Minibinder design against a gammaproteobacterial nitroreductase domain protein

The target was a nitroreductase domain-containing protein from Gammaproteobacteria.

Target sequence: MLDPVPRALPARYQPFVWPPGVRLRLAPRNETLELDLVALLEQRQTRRDFKKPVEDAKLGEFFWLACRNRSSHPSPFGPDQESRVHPSAGAMHPIHVFVSRDAGPWMRYDPVEHALIELPGSTDSATAGRNAANRIFNLNQGVLLGLVAEPGKTAAKYENHETLVWRDAGVLLGYMSLVAEALRLDFCPLGITGQTHLTDYLPEASQLQAAGLAALGEA

Starting binder sequence: SELLKKILNKLSQEELMKLIEEMLDELAEMAENGADKNDILKLYLIFFEAVEVWYEKEPSEEDKEKVFDSILEAQDIYEEVFGLDVYVPHNRR

The predicted pose of the binder on its target:
Amino acid sequence: MLDPVPRALPARYQPFVWPPGVRLRLAPRNETLELDLVALLEQRQTRRDFKKPVEDAKLGEFFWLACRNRSSHPSPFGPDQESRVHPSAGAMHPIHVFVSRDAGPWMRYDPVEHALIELPGSTDSATAGRNAANRIFNLNQGVLLGLVAEPGKTAAKYENHETLVWRDAGVLLGYMSLVAEALRLDFCPLGITGQTHLTDYLPEASQLQAAGLAALGEA
Amino acid sequence: SELLKKILNKLSQEELMKLIEEMLDELAEMAENGADKNDILKLYLIFFEAVEVWYEKEPSEEDKEKVFDSILEAQDIYEEVFGLDVYVPHNRR
């Protein structure tokens, strides 16, 4: 395993072209959270006592605090470099987040528009992902999250990029766990990647790679 | 752009290398003096067009190492100017 290094010449990468889908806009965070960071860190646990659905407003707050884009800027690598609420290697942000709330298709989080976008043809794959998660613990009406990497974004800037992509996925999971705790939501990363349950319905999905499942719920 | 590449291709490898260093110096000065960010971005992108054309002229490995440092410094300036929240998988700073 080799350390990543900056490329001598950027490789211009053409970003994955997402199919159009029905857009569900999420509400931004609507008021200041009172937060004692030390208490939050002391109480945070992996939690999976999912008893009721996560309301759209709470889901919107979760994504606003954990995943939202703050700015985007043109870059020589092809994709924009972004500032989001969580960091990324080289600000390349290769990790996409898919959402399954119930029986239905995967939806992709759009961090720029703060919205969920349906992924057409994805219902069987989303069902398979929920079935895989249910073999680990009972999801009930909880939200399944799928991390989907677009490694080419990171590869455009770095040689030996794979460790950075997985590290970015881990950083995002860490932010998600803290934000869930702050919102009094349960969060549990899963030990399965979601391979073949996240992208098998997408045309030309060779640009994408499963980067792990996680679950979000309310007790 | 194609026109920019045509103009840059008329320069020798040595002339391009000097231009690259001059553009880096200008980027650094613009950033230090708080110049308009759109002007910094334009020069930054032109800098990489010049590097691409220069690289196509097959420079020596010694010259590639020198220009590599300039490429990294330009990226550092851009990241600072635009306030990018980068964790750095880091090697030079």

All structures and effects described here were computed, and none was measured by experiment.

The first variant combined L41V, F68Y and Y78F and was predicted to boost binding. On binder helix 4, Y68 kept the old contact with target A8 and added a hydrogen bond to the backbone of P6, which phenylalanine cannot offer. F78 gave up hydrogen bonds to the target backbone at H73 and P74 but lay against H73. On helix 3, V41 still touched target P74. The new bond may have helped, although no change was tested alone. This became the working design.

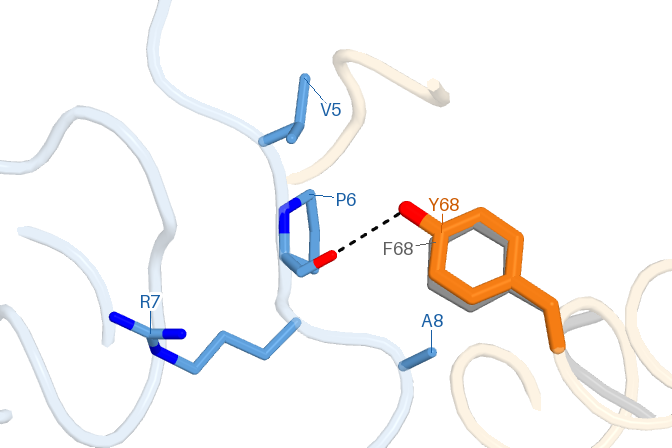
F68Y beside target V5, P6, R7 and A8, with the old side chain in gray, the new one in orange and target residues in blue. These views use one predicted model apiece and draw its polar contacts as dashes; some don't hold up in repeat predictions, and the text doesn't count them.

With E52D, L84Y, V86D and N91L, predicted affinity was lower. On helix 3, the shorter D52 kept a salt bridge to target R12 but no longer reached L9. In the binder's C-terminal loop, Y84 lost leucine's hold on target Q81 and A91, and L91 traded a hydrogen bond to the P4 backbone for contact with D3. D86 made hydrogen bonds to target G90 and Y158, which apparently did not offset the losses.

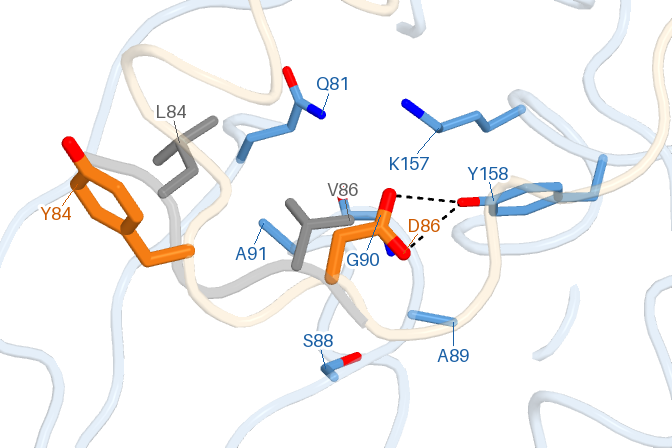
L84Y and V86D with target Q81, G90, A91 and Y158.

The loop changes D85E, Y87L and N91P were predicted to impair binding. E85 gained a salt bridge to target R70. L87 lost tyrosine's hydrogen bond to target D168, though it lay against S88, A89, R167 and V171. P91, which has no hydrogen to donate, lost the bond to the target's P4 backbone. Either lost bond, or proline's restriction of the loop, could have been responsible.

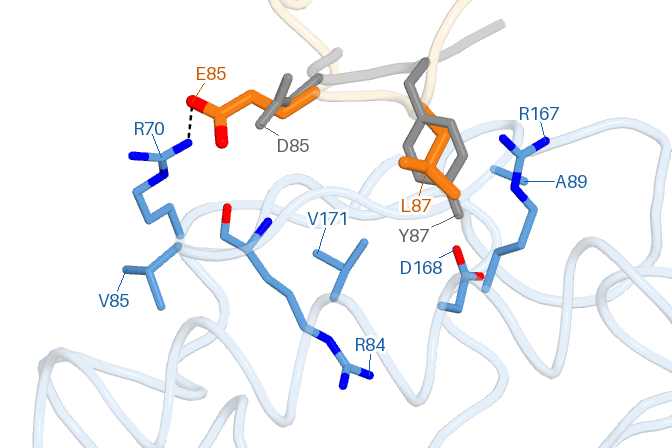
Y87L and D85E with target R70, A89, R167, D168 and V171.

A variant with E49I, F82Q, D85I and N91L ranked far lower. I49 on helix 3 gave up the salt bridge to target R12, and L91 only brushed the target's N-terminal loop. Q82, at the end of helix 4, still met target H73, and I85 still met P87. Replacing two acids and an amide with nonpolar side chains probably cost more in polar interactions than it returned in packing.

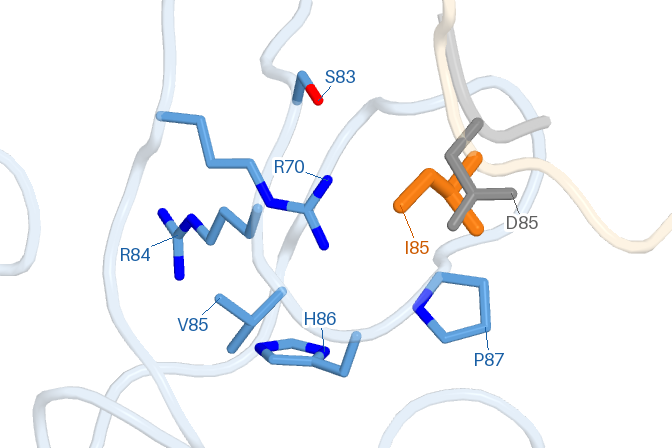
D85I with target R70, H86 and P87.

L84F, P89A and R92T together were predicted to bind worse. The larger F84 added target H73 and E82 to leucine's contacts, but binder F78 lost H73, so the new ring may have displaced an existing partner. Neither A89 nor T92 in the binder loop held a steady contact, and any effect of theirs may have come through loop shape.

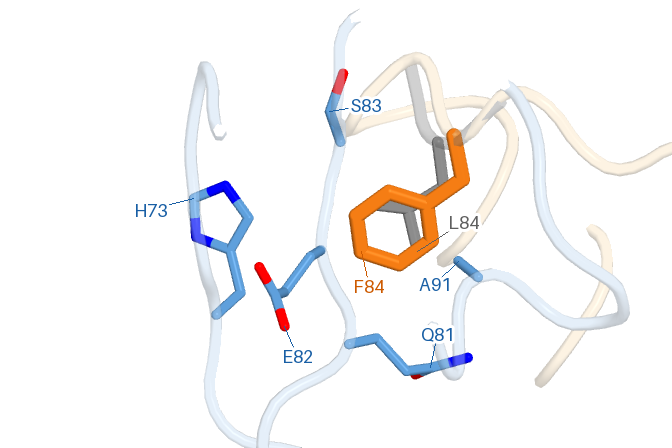
L84F with target H73, Q81, E82, S83 and A91.

Predicted affinity was much lower with Y55M, Y68R and Y87F. Without a hydroxyl, F87 lost the hydrogen bond to target D168, and it also left P87. R68 preserved tyrosine's contacts with target P6 and A8, while M55 on helix 3 settled against L9. These modest shifts did not explain the size of the drop. The working design remained the first variant.

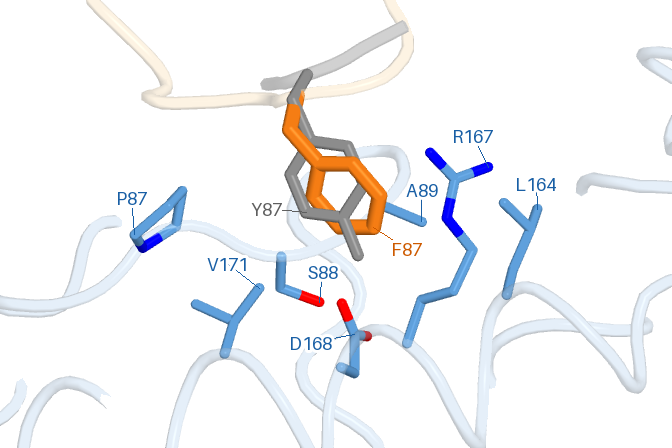
Y87F with target P87, S88, A89, R167 and D168.

The combination V41A, F82I, L84Y and R92F was predicted to diminish binding sharply. A41 no longer reached target P74, I82 stayed against H73, and F92 found no lasting partner. Y84 again lost leucine's contacts with target Q81 and A91, suggesting that a long ring with a polar tip fitted this site poorly.

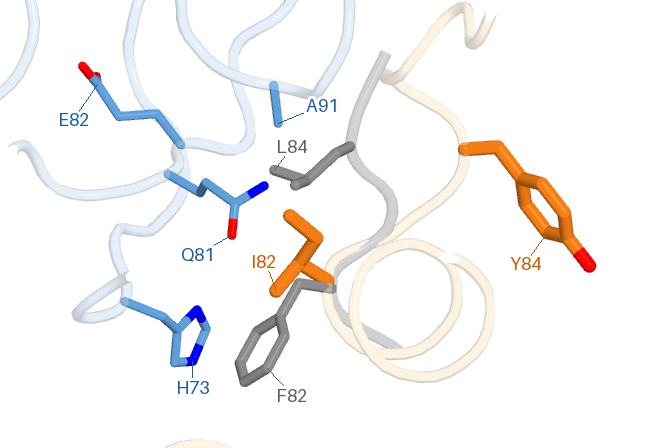
L84Y and F82I with target H73, Q81, E82 and A91, the old binder laid onto the new pose.

Pairing D85E with V86L gave a variant that ranked lower. E85 touched target P87 as aspartate had, this time without a bridge to R70. L86 kept target G90 but lost A91. Farther away, binder L45, E52 and I71 lost target P76, L9 and A8, respectively, so the longer loop side chains may have shifted how the helices sat.

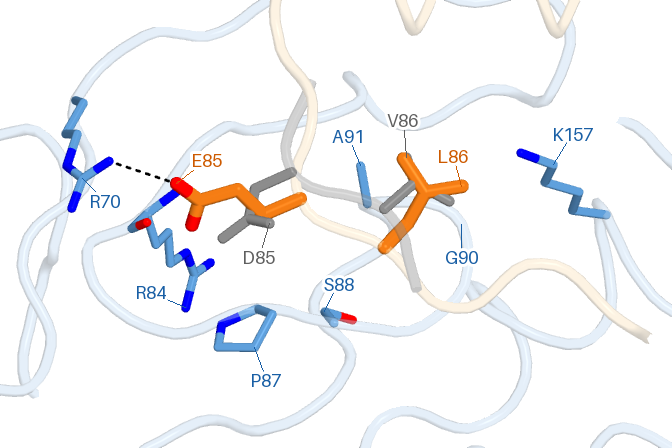
D85E and V86L with target R70, P87, G90 and A91.

The variant carrying V41S, V51L, I71V and Y87L was predicted to bind better. On helix 3, L51 reached target L9, which valine had only grazed, a good match between nonpolar side chains. The other changes reduced contact: S41 and V71 merely skimmed the target, and L87 retained only A89. Elsewhere, binder L45, L84 and N91 gained target P74, S83 and V5, respectively. Better packing was a plausible cause, and the bond from residue 87 to target D168 evidently was dispensable. All four changes entered the working design.

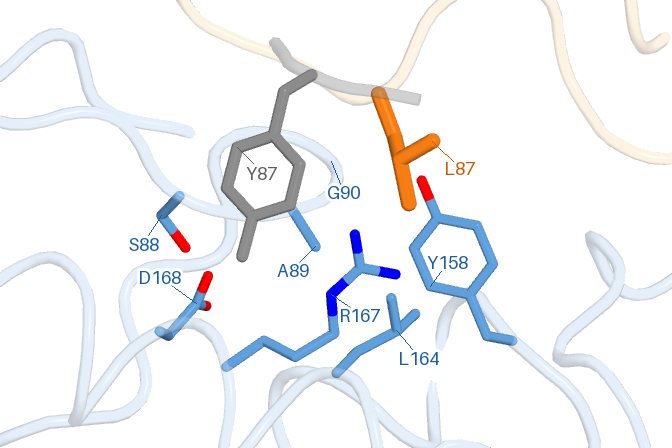
Y87L with target S88, A89, R167 and D168.

L51V, L84F and V86L were predicted to diminish binding. Returning to valine at 51 removed the contact with target L9, consistent with a need for leucine's reach. F84 again spread onto target H73 and E82, while L86 slipped off G90 and A91. Two enlarged side chains so close together may have crowded the loop.

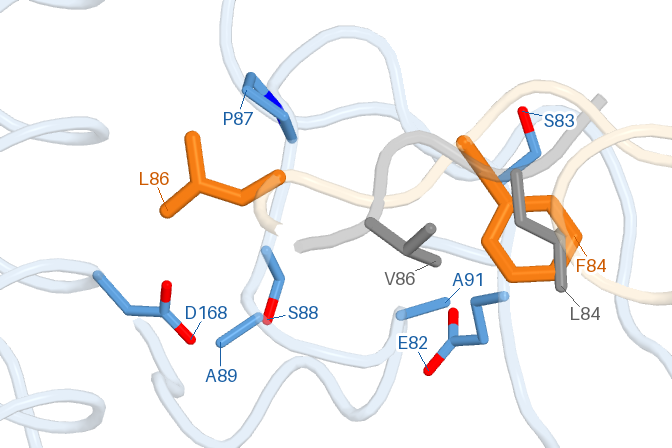
L84F and V86L with target E82, S83, P87, S88 and A91.

With E79W, G83A and R92P, the design ranked much lower. E79 on helix 4 had formed a salt bridge with target K157, whereas the uncharged W79 made only glancing contact. Binder R93 also lost its bridge to target E159. A83 and P92 contributed little contact, and both would restrict the loop backbone. Lost charge pairs and a stiffer loop were both possible causes.

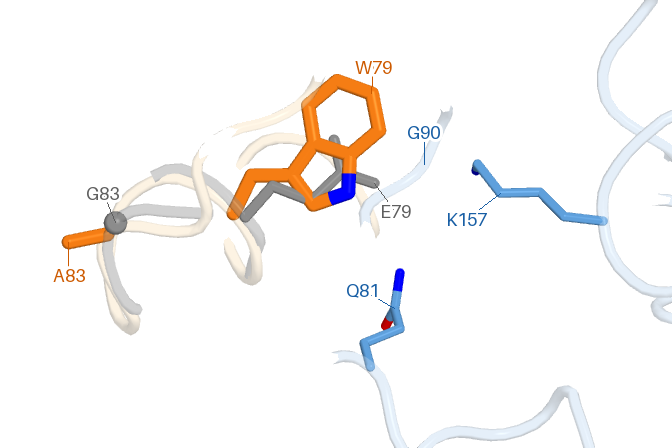
E79W and G83A with target Q81, G90 and K157.

Y44F, L84F and D85T were predicted to impair binding severely. Beforehand, Y44 on helix 3 had rested on target P76, L84 had touched Q81, S83 and A91, and D85 had engaged R70, P87 and the S88 backbone. The variant could not be placed reliably on the target, so its contacts offered no explanation.

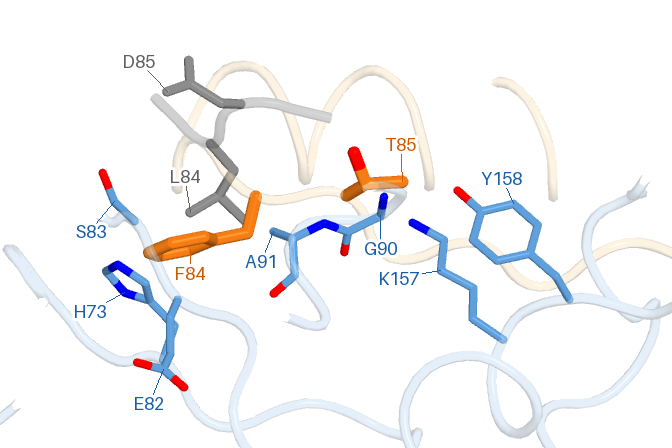
D85T and L84F with target H73, S83, G90 and A91, the variant laid onto the earlier design's pose.

Predicted affinity was higher with F82M and V86L. M82 kept the contact with target H73, and L86 covered both G90 and A91. Binder L84 extended to target H73 and E82, and E79 gained a hydrogen bond to Q81. Since V86L had also appeared in two lower-ranked variants, its effect seemed to depend on its neighbors, and the flexible methionine may have made room. Both changes joined the working design.

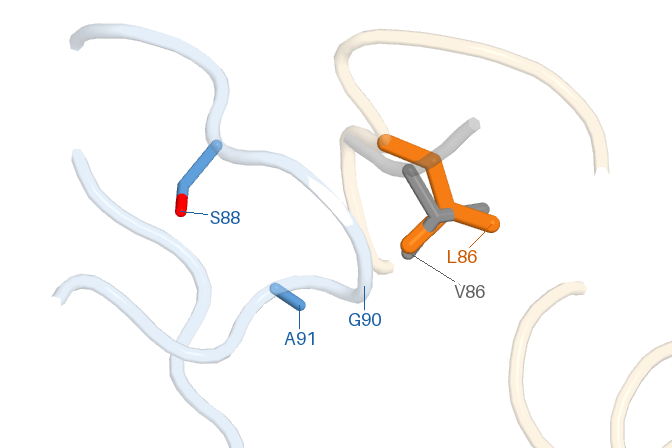
V86L with target S88, G90 and A91.

A variant with E52F and Y68F was predicted to bind worse. F52 touched target L9, P10 and R12 where glutamate had made little contact, but binder L45 lost P76. F68 stayed against target A8 without the hydrogen bond to the P6 backbone. This supported a role for the tyrosine hydroxyl, though it did not isolate one.

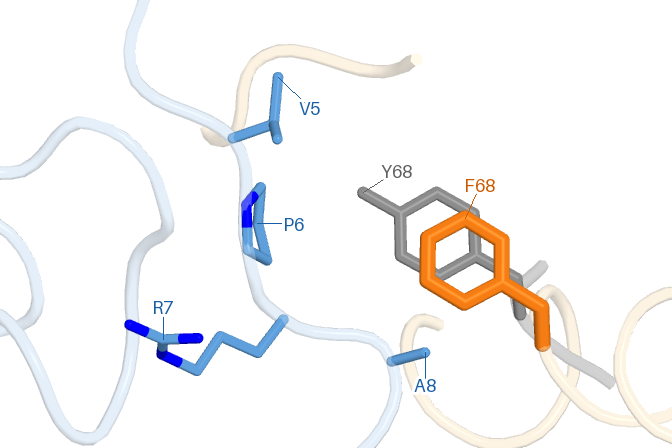
Y68F with target V5, P6, R7 and A8.

F48R, E79I and D85E ranked far below the working design. F48 on helix 3 had lain against target P10 and P76, a nonpolar surface suited to a ring. R48 kept those contacts and hydrogen-bonded to the P10 backbone, but put a positive charge near target R12. I79 lost the links to target K157 and Q81, and E85 exchanged P87 and S88 for a bridge to R70. Repulsion and lost polar anchoring probably both contributed.

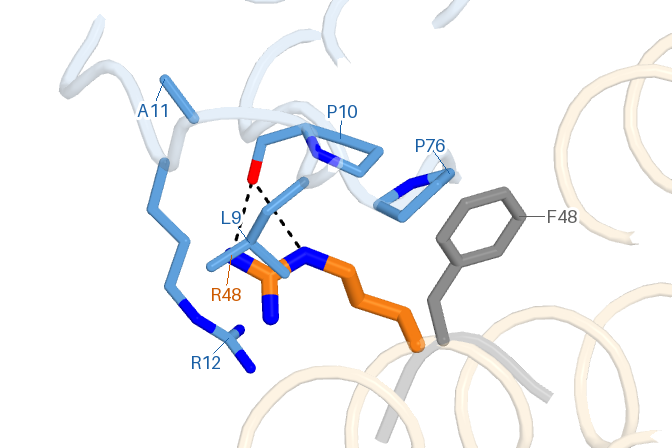
F48R with target L9, P10, R12 and P76.

M82K, D85Y and R92S were predicted to diminish binding greatly. They put a charge where methionine had met target H73, put a bulky ring where aspartate had met P87 and S88, and removed an arginine that only grazed V5. No dependable binding pose emerged, leaving the cause uncertain.

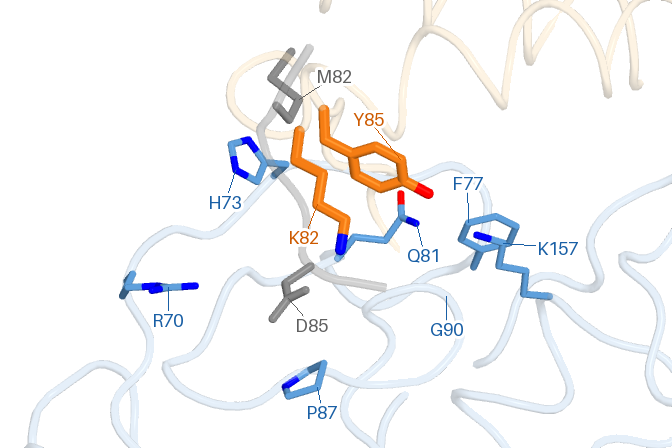
D85Y and M82K with target R70, H73, Q81 and P87, the variant laid onto the earlier design's pose.

The best design overall was the working design that had gained F82M and V86L. It ranked far higher than the start, with a confidently predicted interface, and differed from it by L41S, V51L, F68Y, I71V, Y78F, F82M, V86L and Y87L.

Final binder sequence: SELLKKILNKLSQEELMKLIEEMLDELAEMAENGADKNDISKLYLIFFEALEVWYEKEPSEEDKEKVYDSVLEAQDIFEEVMGLDLLVPHNRR

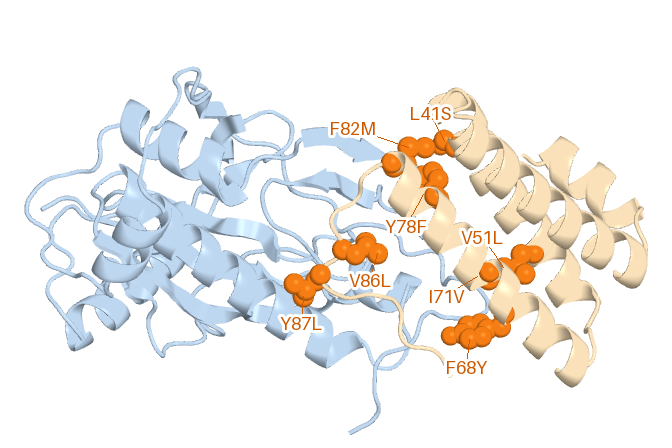
The final complex, with the target in pale blue, the binder in pale orange and side chains that differ from the start as orange spheres.

Because changes always came in groups, the preferences at single positions were inferences. Against the target's proline-rich N-terminal stretch and its P74 to P76 loop, the predictions favored broad nonpolar cover from binder Y44, L45, F48, L51, Y55 and L72, with tyrosine at 68 to bond to the P6 backbone. They favored F78 and a flexible, uncharged M82 against target H73, and an acid at 79 for target K157. In the binder loop, they favored leucine at 84 against target Q81 to S83 and A91, aspartate at 85 beside P87, leucine at 87 along P87 to A89, and leucine at 86 over G90 and A91 when paired with M82.

The predictions disfavored variants with an aromatic ring at binder position 84, a positive charge at 48 or 82, or a replacement for E79, D85, N91 or R92. Extra contacts and new salt bridges often appeared in lower-ranked variants, so the predictions favored side chains that fitted without disturbing their neighbors.